Engineer: The target is a GNAT family acetyltransferase from Clostridium, possibly a single domain of it: MFRKAVIEDIEEIMNIVQGAVAKMNELGNDQWGEDYPKAQDYLKDIKEGTLFVYCQGNDILGVICINEDEAPEYSDVSWRINAKALVIHRIAVKVHSQGKGIAYKLLGFAEDLARETGINYIRTDTYTKNNGAQRLFLKSGYEFRGVIHFTRRPEDFYCYDKVL

The starting design is an 88-residue minibinder: SDDDEENKKQLKKAKYSILYIAVIFLDKLEKGKATKEDLEEALAEVEALIEKYPKHKKFIEASKKKLKYLFKNKDKEAIKKFMEALQQ

Modelled complex:
Amino acid sequence: MFRKAVIEDIEEIMNIVQGAVAKMNELGNDQWGEDYPKAQDYLKDIKEGTLFVYCQGNDILGVICINEDEAPEYSDVSWRINAKALVIHRIAVKVHSQGKGIAYKLLGFAEDLARETGINYIRTDTYTKNNGAQRLFLKSGYEFRGVIHFTRRPEDFYCYDKVL
Amino acid sequence: SDDDEENKKQLKKAKYSILYIAVIFLDKLEKGKATKEDLEEALAEVEALIEKYPKHKKFIEASKKKLKYLFKNKDKEAIKKFMEALQQ
């Protein structure tokens, strides 16, 4: 079901991402676009061994990056704990498979991985116009911790964390 | 046609493979850890793609020549521009 992504997955991953971008933009959410995320972002995740895919048979239905990389803006957030965290990045679910709990499965996998590595703390962020991701994190027991801004987007990002 | 679509698919796969090689080298360069041996390995990996994608030999050879110049000069911004071009 879950496995590390490999370079041979990149085309299928980018098809999922491009579909998700189109759907988000149709709904007025410009968090993602032609400038981000790009194939090179996911290829870096693959190189680092931090990109994972959820599969059913030979089909990839979702993708998630889990690493220790924090944006510099995270230093301005009142996080619950001053400790090492895993950070969730670049979640995407195949559009025709959305609404079937796959995003929750991706989060559950990230939390299981955190527990296995002994890092019992997760941080993440999502765009103010990304209502779906905000609901996903809140329903999954994440707590709002603050607001940051990335210059690549006109609106702010909400930060969340969860102690496991 | 089906042949044209297959050639486009193979070209895209070659581009992603070259992009991946560039991602690896740029990461080492940004960390101050890129060596001459890393450069030679990256170029050999690009060359090896000719066996996998023989219909795109000219594109792969041109990419290798461009990357050799860019990697030798450690020109991070030019490498990033080349990577963006590969994704078009």

Where do they meet?

Analyst: At a mostly helical site. On binder helix 1, Tyr16, Leu19, Tyr20 and Val23 cover a patch that includes the target's Ile7, Ile10, Ala39, Leu43 and Ile46, bordered by charged residues. From helix 4, Met83 and Gln87 reach target Gln40. All structures and outcomes here are computed, and none has been measured.

Engineer: The first step is Ser17Arg, where the helix 1 serine has no lasting contact with the target. Would the binder bind better or worse?

Analyst: Far better, the prediction says. Arg17 lies against target Ile7 and forms a salt bridge with Glu8. Its length and positive charge probably let it use partners that serine cannot reach. This becomes the best design so far.

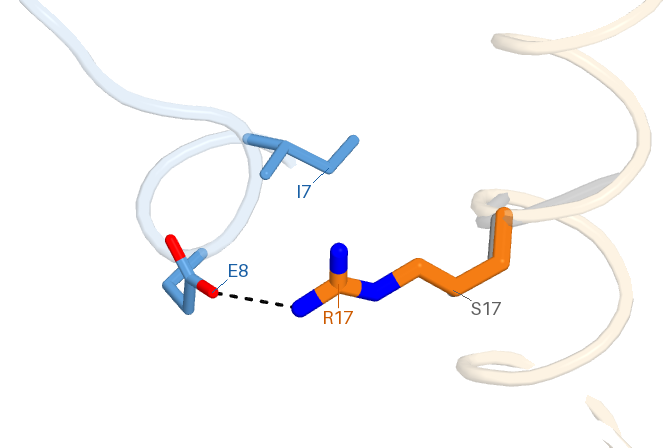
Ser17Arg, with the old side chain in gray, the new one in orange, and target Ile7 and Glu8 in blue. These views use one predicted model apiece and draw its polar contacts as dashes; the text counts only contacts that most of the models share.

Engineer: Binder Gln87 rests on target Lys38, Ala39 and Gln40, hydrogen bonding to the backbone of the latter two and to the Gln40 side chain. Is binding lost with Gln87Asn?

Analyst: Yes, predicted binding declines. Asn87 retains only hydrogen bonding to Gln40. It has the same amide but is one carbon shorter, apparently too short to reach the target backbone. Gln87 stays.

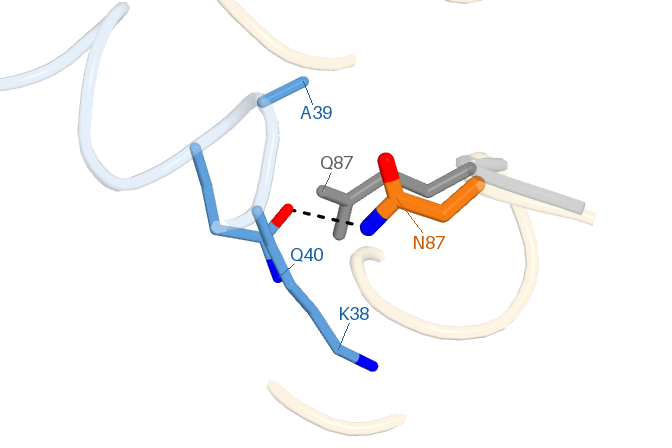
Gln87Asn beside target Lys38, Ala39 and Gln40.

Engineer: Gln87Trp replaces that same glutamine. Does this variant bind more tightly than the best design so far?

Analyst: No, it is expected to bind far less tightly. Trp87 touches target Ile10, Met14 and Ala39, but the hydrogen bonds disappear. Binder Tyr16 and Leu19 lose target Ala39, and Leu19 also loses Gln40, although binder Lys12 gains a salt bridge to target Glu11. Nonpolar bulk seems a poor replacement for a well-placed amide.

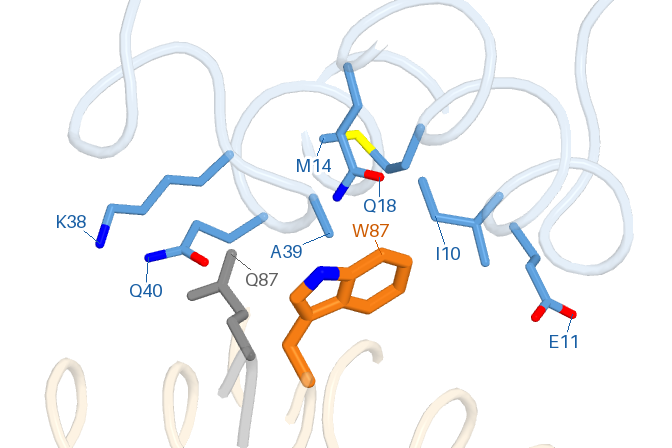
Gln87Trp with target residues including Ile10, Met14, Ala39 and Gln40.

Engineer: Binder Val23 sits against target Gln40, Leu43 and Lys44. Rate Val23Gln for its effect on binding.

Analyst: Very harmful, by the prediction. The variant has no reliably modelled placement, so its contacts cannot be read. A longer, polar side chain may be ill suited to the space beside Leu43.

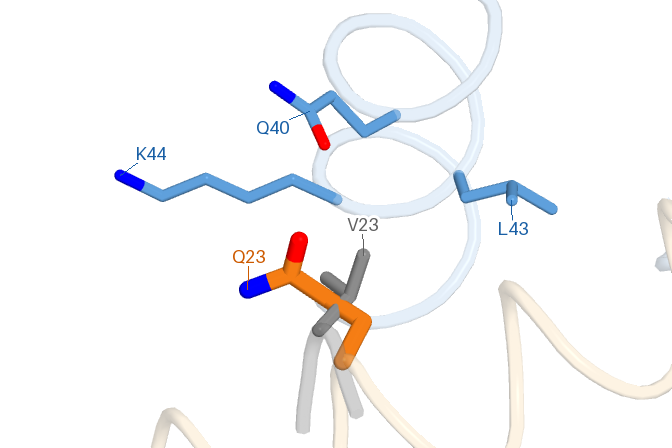
Val23Gln near target Gln40, Leu43 and Lys44.

Engineer: On binder helix 4, Glu84 only grazes target Lys38. Should the Glu84Leu variant bind worse than the best design so far?

Analyst: No, predicted binding is about the same. Leu84 does settle against Lys38, but contact with a flexible lysine at the rim probably adds little. The substitution is not kept.

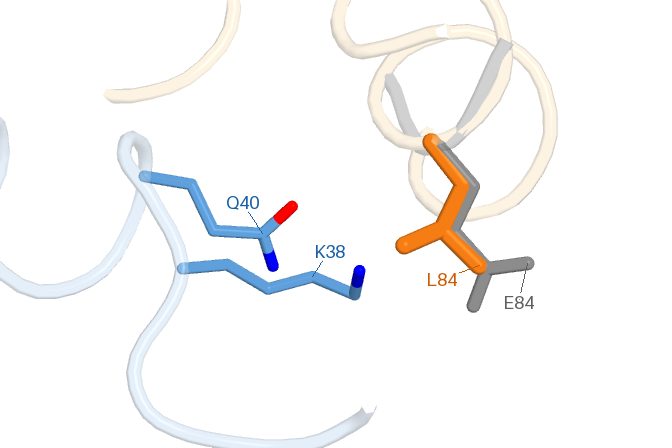
Glu84Leu with target Lys38 and Gln40.

Engineer: On binder helix 1, Lys13 makes marginal contact with target Glu11. Would binding be better or worse after Lys13Arg?

Analyst: Neither, it is expected to be similar. Arg13 forms a salt bridge with Glu11, but lysine already supplies a positive charge nearby, which may leave little to gain. Lys13 stays.

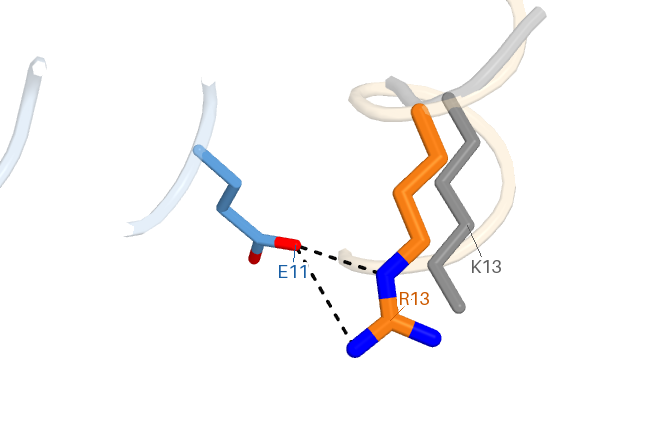
Lys13Arg next to target Glu11.

Engineer: Back to binder Val23 and its neighbors, target Gln40, Leu43 and Lys44. Is binding lost with Val23Tyr?

Analyst: Yes, modelled binding falls sharply. Tyr23 lies on target Lys44 and Lys47, leaving Gln40 and Leu43. Binder Tyr20 loses target Ile46, and although binder Asp27 is no longer near the like charge of target Glu48, that does not compensate. The ring is probably too large for the valine's place.

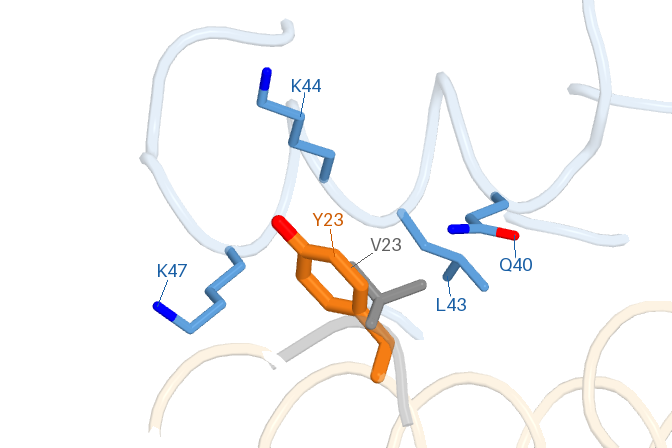
Val23Tyr among target Gln40, Leu43, Lys44 and Lys47.

Engineer: Binder Lys12, on helix 1, just brushes target Glu11. Does the Lys12Gln variant bind more tightly than the best design so far?

Analyst: No, about as tightly in the prediction. Gln12 has no persistent target contact, and binder Gln87 loses its packing against target Ala39. The lysine's charge seems to matter little, and the substitution is not carried forward.

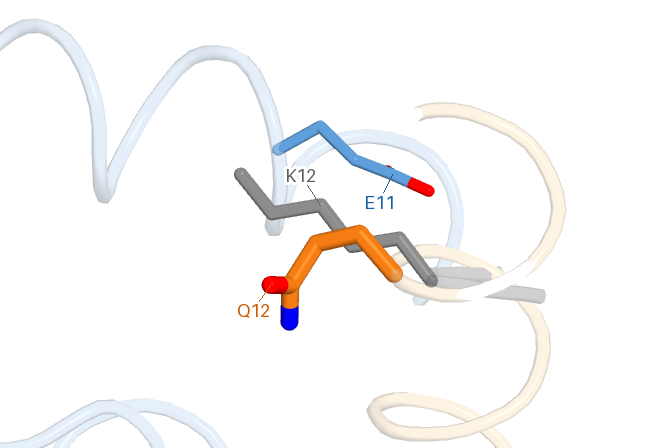
Lys12Gln with target Glu11.

Engineer: Ala78, on binder helix 4, has no regular contact with the target. How do you rate Ala78Gly?

Analyst: Most likely neutral for predicted binding. Gly78 does not engage the target either. Glycine generally destabilizes helices, but no cost shows in this comparison. Ala78 remains.

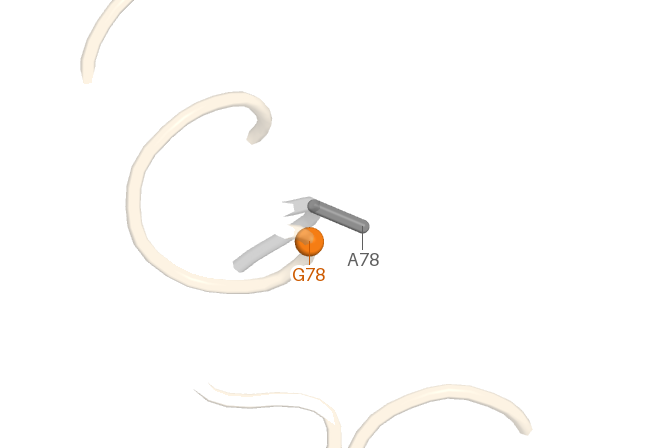
Ala78Gly, with no target residue close enough to draw.

Engineer: Binder Leu19 nestles against target Ala39, Gln40 and Leu43. Should Leu19Tyr bind worse than the best design so far?

Analyst: Yes, it is predicted to be far worse. No dependable bound arrangement emerges. One possibility is that the larger, rigid ring crowds the target helix where leucine fits closely.

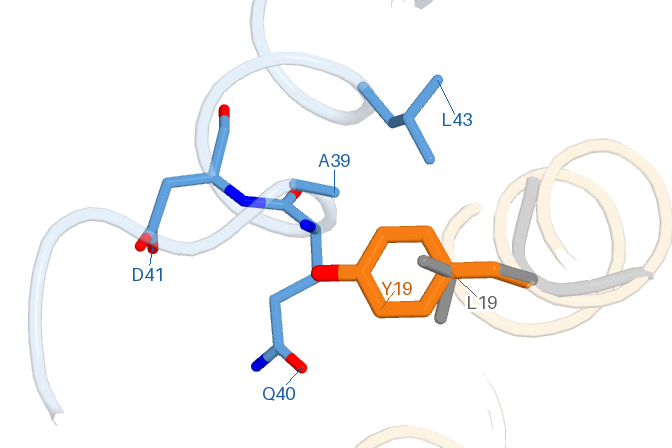
Leu19Tyr, laid onto the earlier design's pose, with target Ala39, Gln40, Asp41 and Leu43.

Engineer: This step returns to the binder lysine that skims target Glu11. Would binding be better or worse after Lys12Tyr?

Analyst: Worse, according to the prediction. Tyr12 also makes only faint contact with Glu11, so the contacts do not explain the decline. Since glutamine is tolerated here, loss of charge alone is an unlikely cause.

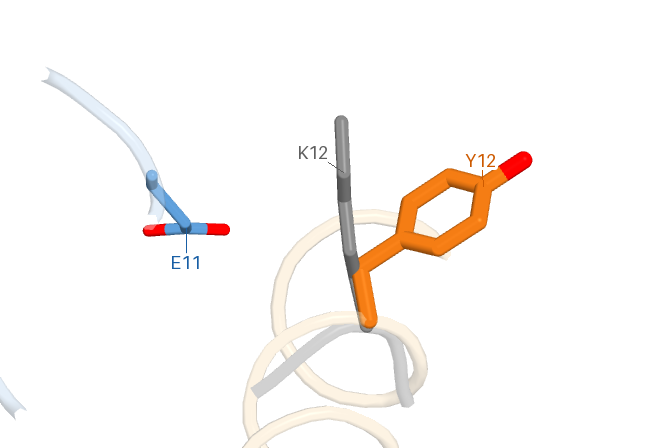
Lys12Tyr beside target Glu11.

Engineer: Binder Tyr20 lies across target Ile7, Leu43, Ile46 and Lys47. Is binding lost with Tyr20Trp?

Analyst: Yes, computed binding declines. Trp20 touches the same residues, but binder Val23 loses target Gln40. The larger ring may shift the neighboring packing without finding any new partner.

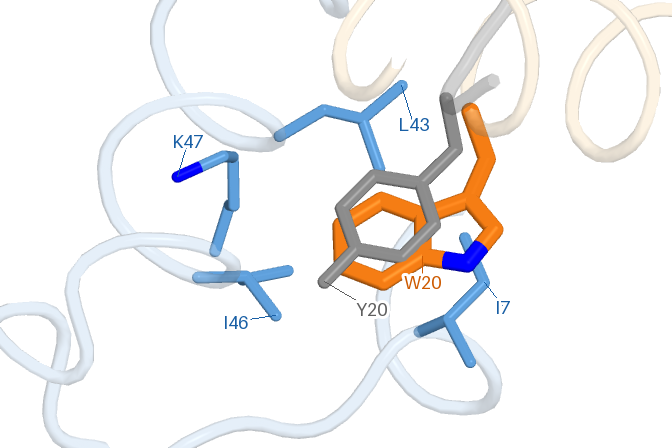
Tyr20Trp with target Ile7, Leu43, Ile46 and Lys47.

Engineer: On that same patch, does Tyr20Val bind more tightly than the best design so far?

Analyst: No, it is expected to bind far less tightly, and its position on the target is uncertain. Valine probably cannot span the patch. Taken with the tryptophan result, this suggests that tyrosine is close to the size the site accepts.

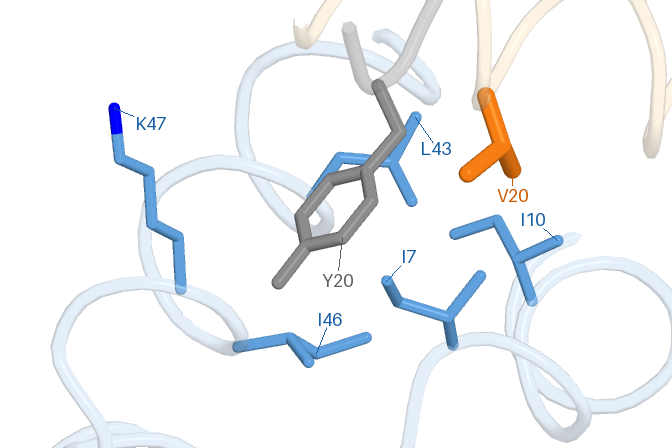
Tyr20Val with target Ile7, Ile10, Leu43, Ile46 and Lys47.

Engineer: Val23Ala shortens the binder side chain facing target Gln40, Leu43 and Lys44. Rate that substitution.

Analyst: Very harmful to predicted binding, with no trustworthy pose to inspect. Alanine may leave a gap. With glutamine and tyrosine also faring badly, the position seems to need valine's compact, branched, nonpolar shape.

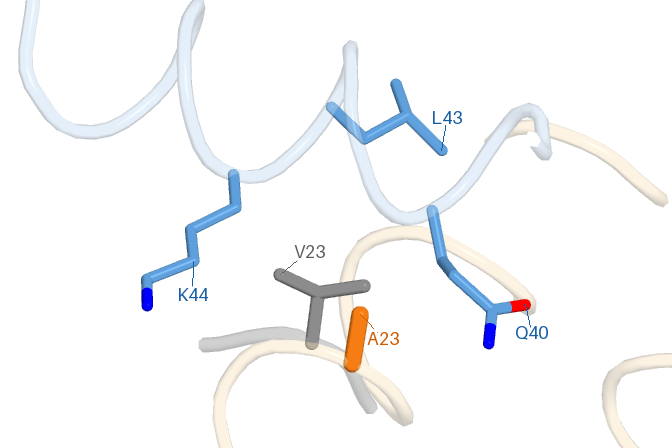
Val23Ala near target Gln40, Leu43 and Lys44.

Engineer: Binder Met83, on helix 4, leans on target Gln40. Should Met83Arg bind worse than the best design so far?

Analyst: No, it is predicted to bind better. Arg83 itself hardly reaches Gln40, and the new contacts appear on helix 1. Binder Tyr20 and Ile21 gain backbone hydrogen bonds to target Lys47, and binder Ile24 meets target Lys44. Meanwhile binder Leu19 loses target Ala39, and binder Val23 loses target Gln40 and Leu43. The benefit may come from a shift in how the binder sits, though the contacts do not show how arginine causes it. Met83Arg joins Ser17Arg in the best design so far.

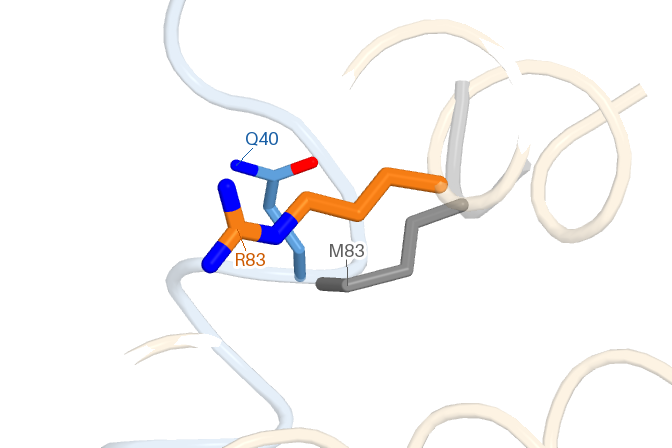
Met83Arg beside target Gln40.

Engineer: In that design, binder Glu84 still only grazes target Lys38. Would binding be better or worse after Glu84Trp?

Analyst: Neither, the prediction is similar. Trp84 finds no stable partner on the target. As with leucine, this position appears to contribute little, and Glu84 stays.

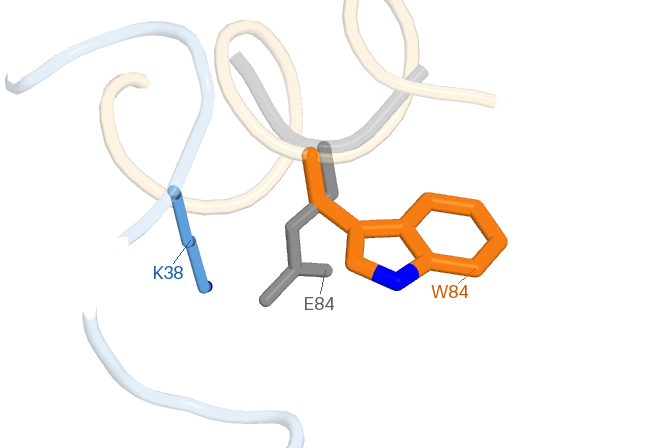
Glu84Trp with target Lys38.

Engineer: Binder Val23 now rests on target Lys44 alone. Is binding lost with Val23Asp?

Analyst: Yes, predicted binding declines. Asp23 scarcely contacts Lys44 despite their opposite charges. Binder Ile21 loses its hydrogen bond to target Lys47, binder Ile24 loses target Lys44, and binder Arg17 switches its salt bridge from target Glu8 to Glu11. Again, valine's nonpolar shape probably helps seat the helix, and it is retained.

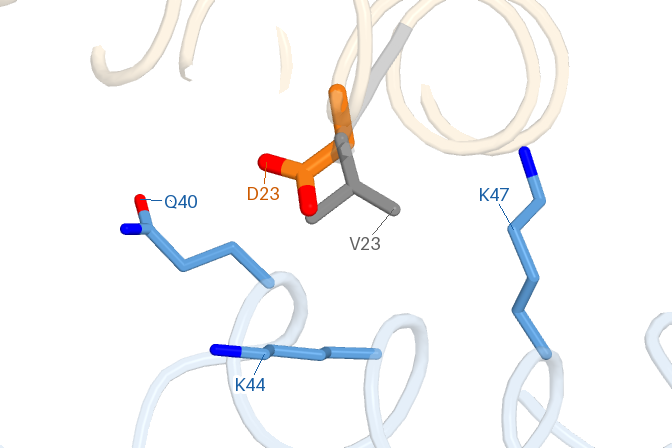
Val23Asp with target Gln40, Lys44 and Lys47.

Engineer: Which design is best overall?

Analyst: Ser17Arg+Met83Arg, which has a confidently modelled interface and is predicted to bind far better than the start: SDDDEENKKQLKKAKYRILYIAVIFLDKLEKGKATKEDLEEALAEVEALIEKYPKHKKFIEASKKKLKYLFKNKDKEAIKKFREALQQ

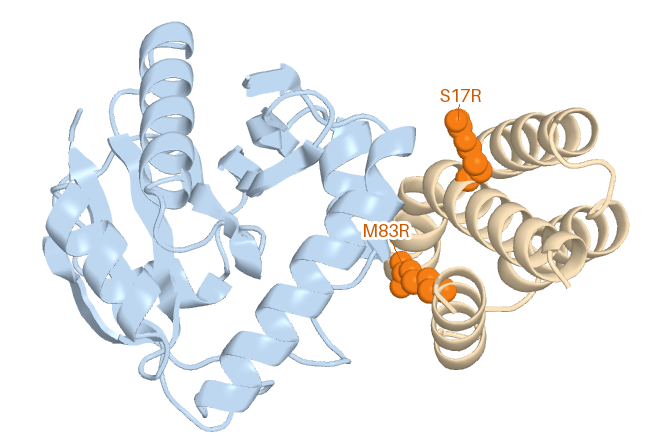
The final complex, with the target pale blue, the binder pale orange and the Ser17Arg+Met83Arg side chains as orange spheres.

Engineer: What does this target want from a binder?

Analyst: The predictions favor closely sized side chains along binder helix 1: leucine at 19 against target Gln40 and Leu43, tyrosine at 20 across Ile7, Leu43, Ile46 and Lys47, and valine at 23 by Lys44. Binder Tyr16, Ile21 and Ile24 add contacts, and Asp27 ends up paired with target Lys44, though no substitution tests those four.

Around that core, they favor arginine at binder position 17 to reach target Ile7 and Glu8, glutamine at 87 to hydrogen bond with the backbone of target Ala39 and Gln40, and arginine at 83, whose effect seems indirect. They disfavor tyrosine at 12 or 19, a larger or much smaller residue at 20, changes of size or polarity at 23, and a shorter or bulkier residue at 87. An added contact at the rim, as at 13 or 84, does not by itself improve predicted binding.